The target is a DUF6922 domain-containing protein from Bacteroidota: MKEQTDQNRRVLVVQWKKLAEHSFEIFSSLKNFCENHPAYNYNTLNNYLSKRKIPFENDEIRIERKPVQHRSAQPDLPKHLFWEFDFDKMDWQRSYRTVIERVIERGLPAEWETMINFYSRKRVISALTEDIPYLTDHGMEAACTYFQLSKTQLKCYTRKLLRQEHWN

The starting design is a 65-residue minibinder: MTEKELISALKSMLDEFERENAGKPKSFEKGMKAFKKFVKKYGLNHEQTTVMYRAFVKLFKQRFQ

The two are predicted to dock like this:
């Protein structure tokens, strides 16, 4: 593929040692760096970085290739939370409402952290306020406590009030 | 059935599970198979299943892990 996937993308991290602390620049590639800093030879640096697996470093500069953030295709959650589903074929991005509901209702604390790391805190809160139509009273209390929300912010609470006879 | 009656039935299912698997490994996977049968046997809806699942996990870990 023309460009690497986001999971395999690397960038060049350059630290200028004779500037103030934290003087870092990021370049899309070594070629791009050398185009902007012609004093540094592409072939010399490329051979060094490719063969030595350590940063290039002298008195003026430190140069290192680093991977961009690797994103997993699925969260590390146990199969038993999703026993009704074909676990190996789940679309974890499309099924976010189900996954979040199950972790809130049935998950251990570590599984909550896994969910949040996978979807982000913001996306989980947005799902609770806008998308997830049902939680038990226990689940609502847990979500509100964990995310510091009031029940009136939850879609499931508003829906429960409108459907009160169906719950009693 | 009331929640108390369902919890009693769940404990009875775990007693039976323990007897059926005496001298054998009592893995959580085997326990989940028994729990799935429990859900079907009593025709639990989603909310009841969630409540009973929480109880099942707690009791199973206490007894067998």
């Amino acid at each position: 593929m023309k460009e690497q996937t986001d999971q395999n993308r690397r960038v060049l991290v350059v630290q200028w040692k004779k500037l103030a602390e934290h003087s870092f620049e990021i370049f899309s590639s070594l070629k791009n760096f050398c185009e902007n800093h012609p004093a540094y030879n592409y072939n010399t640096l490329n051979n060094y970085l490719s063969k030595r697996k350590i940063p290039f470093e002298n008195d003026e500069i430190r140069i290192e290739r680093k991977p961009v953030q690797h994103r997993s295709a699925q969260p590390d959650l146990p199969k038993h939370l999703f026993w009704e589903f074909d676990f190996d074929k789940m679309d974890w991005q499309r099924s976010y409402r189900t996954v979040i509901e199950r972790v809130i209702e049935r998950g251990l604390p570590a599984e909550w952290e896994t969910m949040i790391n996978f979807y982000s805190r913001k996306r989980v809160i947005s799902a609770l306020t806008e998308d997830i139509p049902y939680l038990t009273d226990h689940g609502m209390e847990a979500a509100c406590t964990y995310f510091q929300l009031s029940k009136t912010q939850l879609k499931c609470y508003t829906r429960k009030l409108l459907r009160q006879e169906h719950w009693n | 059935m009331t929640e108390k009656e369902l919890i009693s039935a769940l404990k009875s299912m775990l007693d039976e599970f323990e007897r059926e698997n005496a001298g054998k490994p009592k893995s959580f996977e085997k326990g989940m198979k028994a729990f799935k049968k429990f859900v079907k046997k009593y025709g639990l809806n989603h909310e009841q299943t969630t409540v009973m699942y929480r109880a099942f996990v707690k009791l199973f870990k206490q007894r067998f892990q």

The binder's second helix rests against target His80 and Trp83. Its third helix also meets His80, along with the target's charged Glu101, Glu105 and Arg106 and nearby Tyr134, Thr136 and His138. All structures and binding outcomes here are computed predictions, not measurements. Every substitution is in the binder, and each trial is compared with the running best, initially the starting design.

Is the Arg54Thr variant affinity-enhancing, affinity-reducing or neutral?

It is predicted to be strongly affinity-reducing. Arg54, on the third helix, forms a salt bridge with target Glu105 and hydrogen-bonds to its backbone, Thr136 and His138. The variant has no reliable pose, plausibly because threonine lacks arginine's reach and charge.

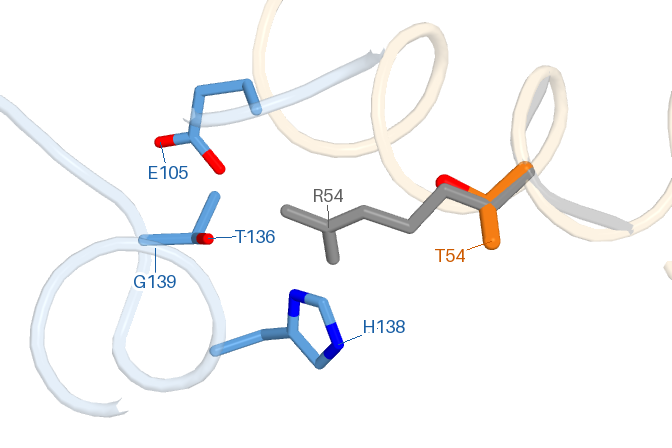
Arg54Thr laid onto the earlier pose, with the old side chain gray, the new one orange and target Glu105, Thr136 and His138 blue. Throughout, dashed lines are the polar contacts of just the one model drawn; only those that persist from model to model count as bonds in the text.

Can the variant with Lys36Pro and Tyr53Phe out-bind the running best?

No, it is predicted to fall short. Lys36, on the second helix, lies against target Trp83, while Tyr53, on the third, hydrogen-bonds to target His80 and touches Leu81 and Arg106. The variant cannot be placed with confidence, and neither substitution can be blamed alone.

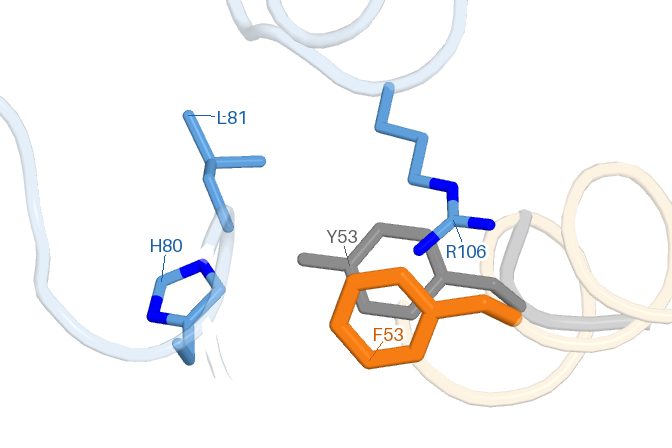
Tyr53Phe laid onto the earlier pose, beside target His80, Leu81 and Arg106.

Does the Val57Arg variant hold on to the target more tightly?

Seemingly yes, as modelled. Val57, on the third helix, has no consistent partner. Arginine reaches target His80 and Leu108, hydrogen-bonds to the Arg106 backbone and forms a salt bridge with Glu111. These gains appear to outweigh binder Tyr53's lost packing against His80, and Val57Arg is carried forward.

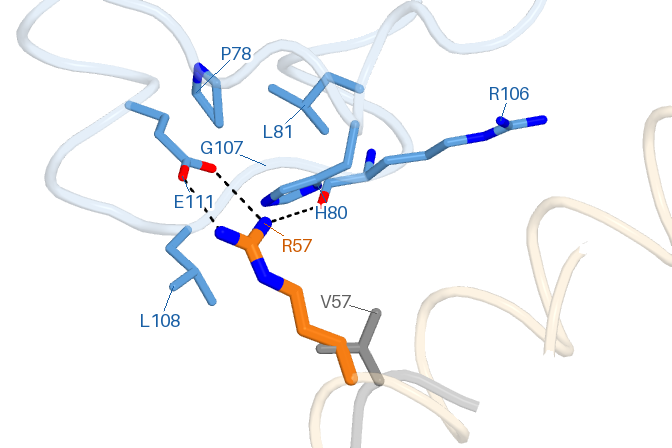
Val57Arg among target His80, Arg106, Leu108 and Glu111.

What does Thr50Lys do to binding?

It greatly impairs predicted binding. Thr50, on the third helix, sits against target Glu105 and hydrogen-bonds to Arg106. No dependable pose emerges with lysine, whose long, positive side chain may crowd this spot or repel Arg106.

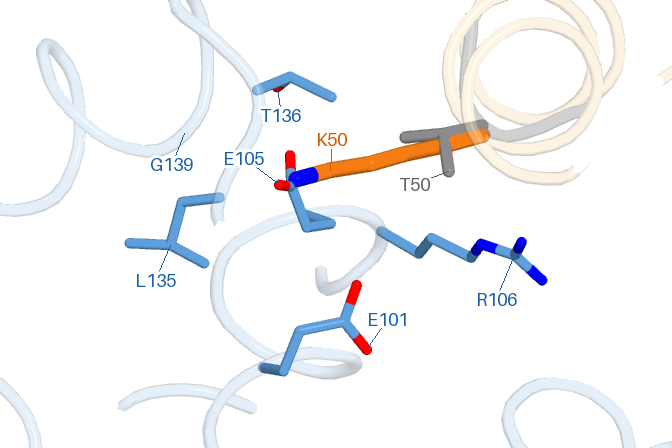
Thr50Lys laid onto the earlier pose, near target Glu101, Glu105 and Arg106.

Does Arg54Ala enhance affinity, reduce it or leave it alone?

It sharply reduces computed affinity. Alanine cannot reproduce arginine's salt bridge to target Glu105 or its hydrogen bond to His138, which probably explains why the variant finds no convincing placement.

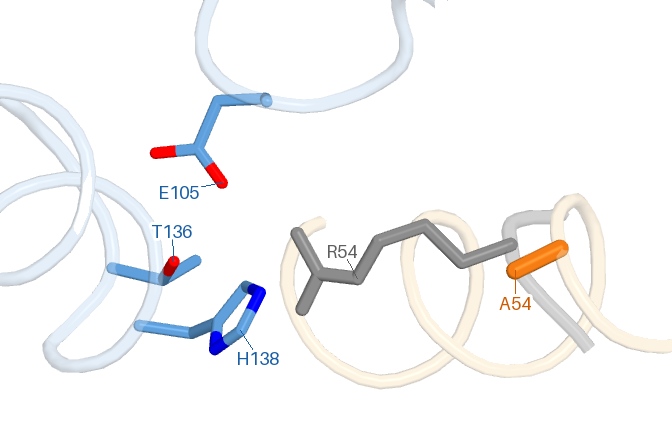
Arg54Ala beside target Glu105, Thr136 and His138.

Can the Glu47Asn variant out-bind the running best?

No, it roughly ties in the prediction. On the third helix, Glu47's contact with target Thr136 gives way to an asparagine hydrogen bond with Tyr134, while binder His46 stops touching that tyrosine. The exchange looks about even, and Glu47 stays.

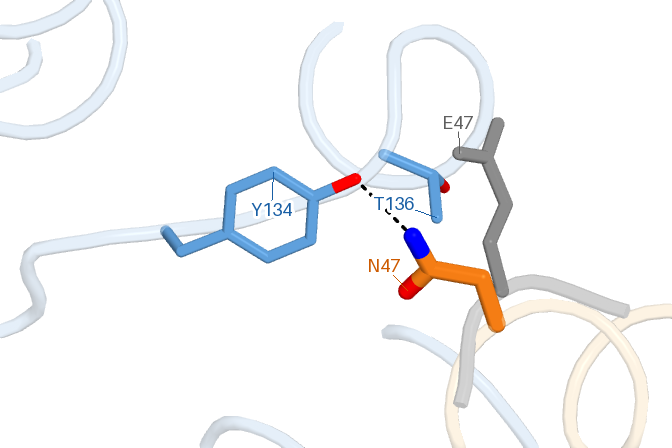
Glu47Asn beside target Tyr134 and Thr136.

Does the variant with Met32Val and Glu47Met hold on more tightly?

Seemingly not; its modelled grip loosens. On the second helix, Val32 keeps methionine's contact with target His80 but loses Trp83. Met47 touches target Thr136 as glutamate does. Binder Arg54 gains contacts with Glu105 and Thr136, while binder His46 loses Tyr134. This trial cannot separate the two substitutions, and neither is kept.

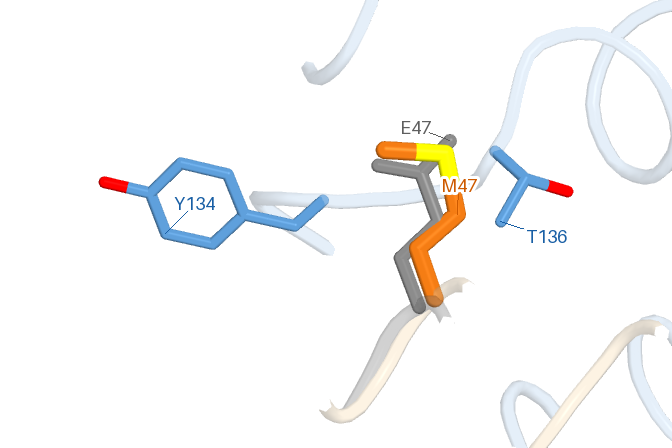
Glu47Met near target Tyr134 and Thr136.

What does Arg54Thr do now that the binder carries Arg57?

It impairs predicted binding. Threonine only grazes target Glu105, giving up the salt bridge and the hydrogen bonds to that residue's backbone and His138. Arg57 apparently cannot make up for them.

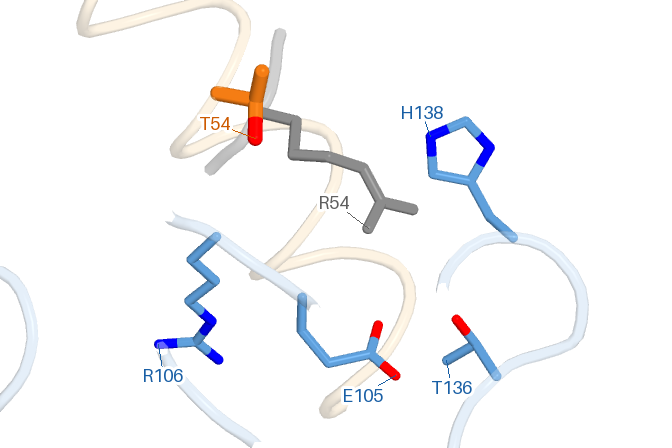
Arg54Thr with target Glu105, Arg106, Thr136 and His138.

Is the pairing of Thr50Asn and Tyr53Phe affinity-enhancing, affinity-reducing or neutral?

It is predicted to be affinity-enhancing. Asn50 preserves threonine's contacts with target Glu105 and Arg106 and adds a hydrogen bond to Glu101, as suits an amide that both donates and accepts. Phe53 rests against target His80 and Arg106, without tyrosine's hydrogen bond or Leu81 contact. Binder His46 loses target Tyr134, and binder Arg57 its salt bridge to Glu111. Both substitutions are carried forward, their separate contributions unknown.

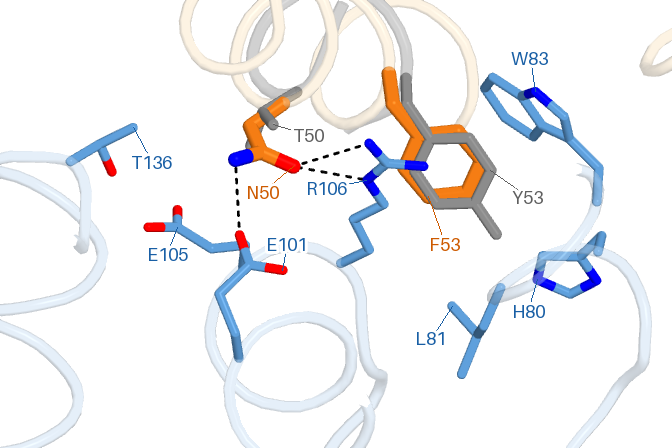
Thr50Asn and Tyr53Phe among target His80, Glu101, Glu105 and Arg106.

Can the His46Arg variant out-bind the running best?

No, its computed binding falls short. His46, on the third helix, lies against target Glu101 and hydrogen-bonds to it. Arginine makes a salt bridge instead, but binder Phe35 and Thr49 lose target Trp83, and binder Glu47 loses a hydrogen bond to Tyr134. The charge pair seems not to repay those losses.

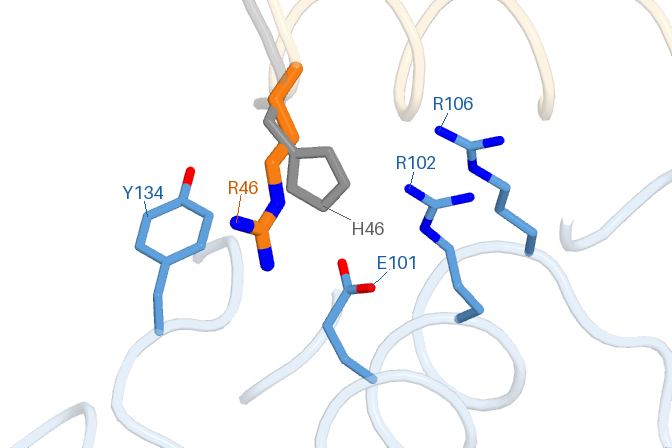
His46Arg near target Glu101, Arg102, Arg106 and Tyr134.

Does the Arg57Ala variant hold the target more tightly?

Seemingly not; its predicted grip loosens greatly, and its pose is uncertain. Even without the Glu111 salt bridge, Arg57 hydrogen-bonds to the backbone of target Arg106 and leans on Leu108. Alanine is presumably too short to replace it.

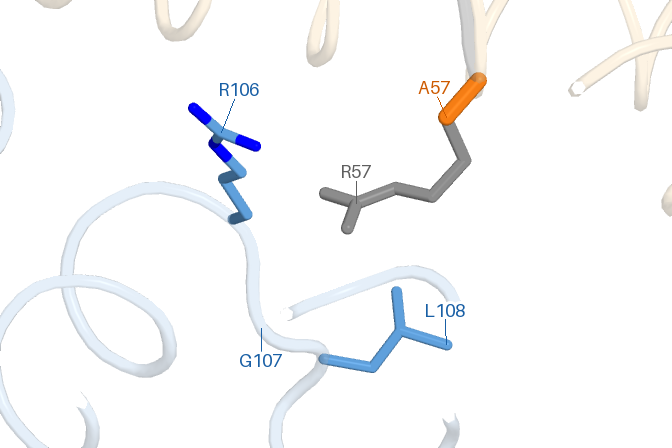
Arg57Ala laid onto the earlier pose, by target Arg106, Gly107 and Leu108.

How does Arg54Asn affect binding?

It severely impairs modelled binding. Asparagine retains the hydrogen bond to the backbone of target Glu105 but loses the salt bridge and the His138 contacts. Although binder His46 regains target Tyr134, the backbone bond appears insufficient at position 54.

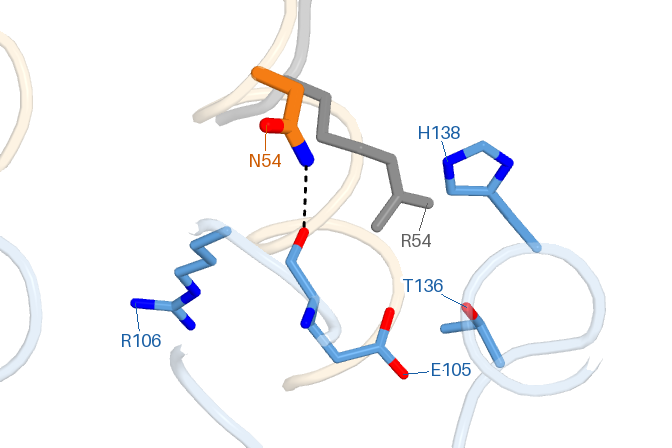
Arg54Asn beside target Glu105, Arg106, Thr136 and His138.

Is Lys36Pro on its own affinity-enhancing, affinity-reducing or neutral?

It is affinity-enhancing in the prediction, and is carried forward. Proline touches target Trp83 as lysine does. Binder Glu29 gains packing and a hydrogen bond with target His80, while binder Met32, Phe35 and Thr49 lose Trp83. Proline often bends helices and may reposition this one. Its earlier setback alongside Tyr53Phe suggests that the benefit depends on the surrounding sequence.

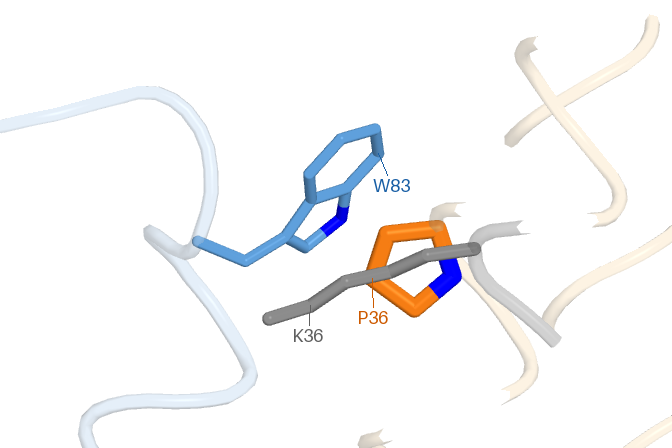
Lys36Pro beside target Trp83.

Can the Phe53Asp variant out-bind the running best?

No, it is expected to fall short. Aspartate gains a salt bridge with target Arg106 and a hydrogen bond to Trp83, but gives up the ring's contact with His80. Some packing returns elsewhere, yet binder Glu29 and Glu47 lose hydrogen bonds and binder Arg57 leaves Leu108. An aromatic ring may suit this spot better than a charge that must shed water.

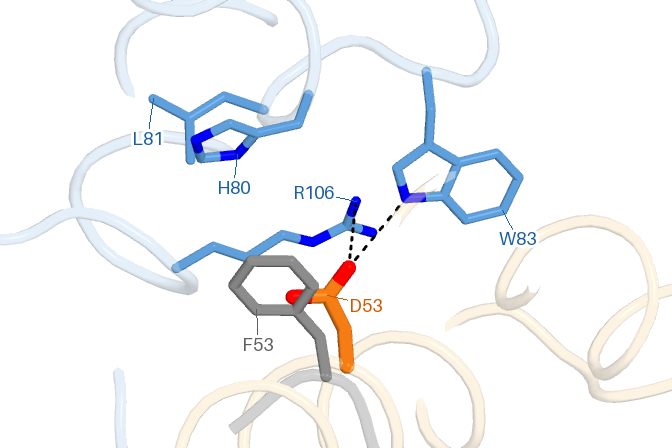
Phe53Asp among target His80, Leu81, Trp83 and Arg106.

Does the Met32Leu variant hold on more tightly?

Seemingly not; its computed grip loosens. Both side chains touch target His80, so the contacts do not explain the difference.

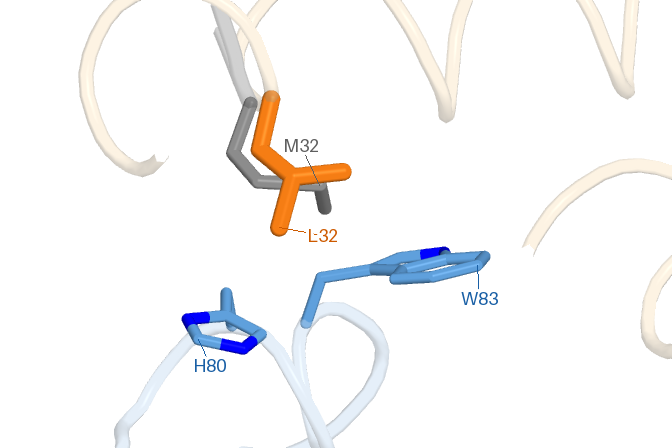
Met32Leu near target His80 and Trp83.

What does Met32Val alone do to binding?

It enhances predicted binding and is carried forward. Valine still meets target His80, and binder Phe35 and Thr49 regain Trp83, although binder Glu29 loses its packing against His80. Being smaller than methionine or leucine, valine may let neighbours settle closer. Its earlier setback involved both Glu47Met and a different running best.

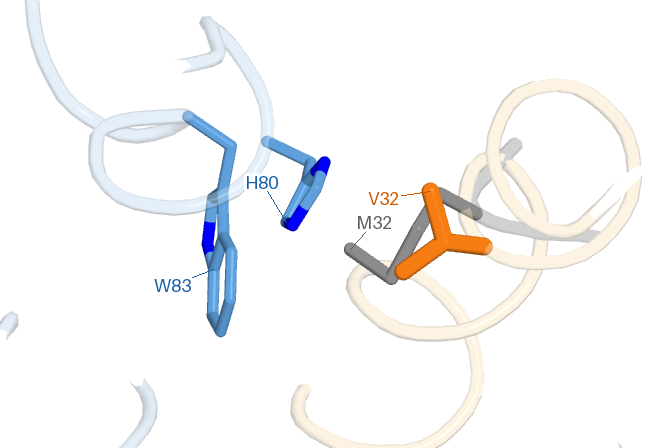
Met32Val near target His80 and Trp83.

Does Arg54Ile raise affinity, lower it or make no difference?

It lowers predicted affinity steeply, leaving no trustworthy pose. Isoleucine offers bulk but no side-chain bonds to target Glu105 or His138, suggesting again that arginine's charged tip matters.

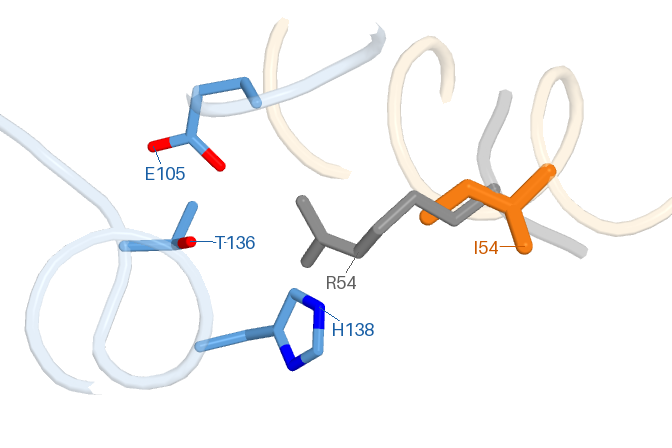
Arg54Ile beside target Glu105, Thr136 and His138.

Can the Arg57Thr variant out-bind the running best?

No, it is predicted to fall far short. Threonine makes no lasting contact where arginine reaches the target's Arg106 backbone and Leu108. The binder shifts and its His46 loses target Tyr134, so Arg57 probably helps to hold the pose.

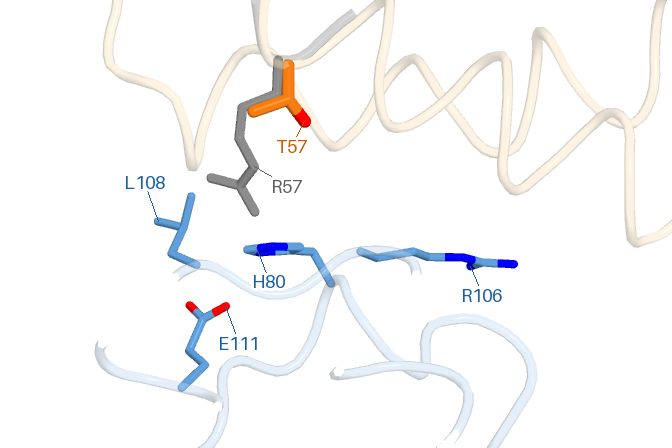
Arg57Thr with target His80, Arg106, Leu108 and Glu111.

Which design is best overall?

It carries Met32Val, Lys36Pro, Thr50Asn, Tyr53Phe and Val57Arg, and is predicted to bind far better than the start, with a confidently modelled interface: MTEKELISALKSMLDEFERENAGKPKSFEKGVKAFPKFVKKYGLNHEQTNVMFRAFRKLFKQRFQ

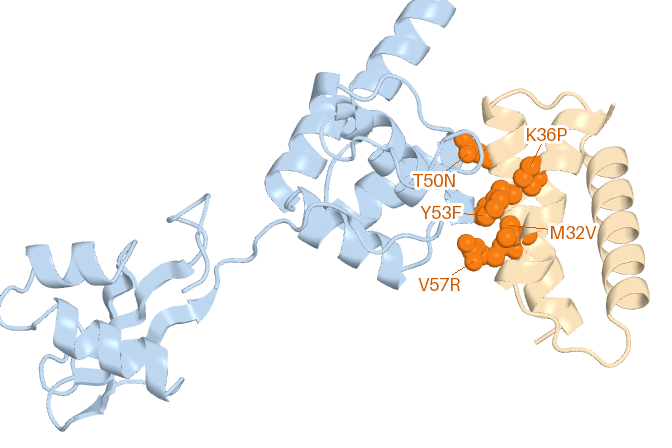
The final complex, with the target pale blue, the binder pale orange and the side chains that differ from the start as orange spheres.

What does this target want from a binder?

Above all, the predictions favor two arginines on the binder's third helix: Arg54 for target Glu105 and His138, and Arg57 for the target's Arg106 backbone and Leu108. They also favor compact polar side chains, with binder His46 facing target Glu101 and binder Asn50 linking Glu101 and Arg106. Position 53 suits an aromatic ring against target His80 and Arg106, though phenylalanine's gain is seen only together with Asn50. Position 47 accepts glutamate or asparagine.

Around target His80 and Trp83, the predictions favor largely nonpolar packing: binder Phe28 and Val32 on the histidine, and Phe35, Pro36, Val39 and Thr49 on the tryptophan. Val32 and Pro36 help in the later designs and may not transfer to others.

The predictions argue against replacing either arginine, and against lysine at 50, arginine at 46, aspartate at 53 or leucine at 32. A new salt bridge need not improve predicted binding when packing and hydrogen bonds are lost around it.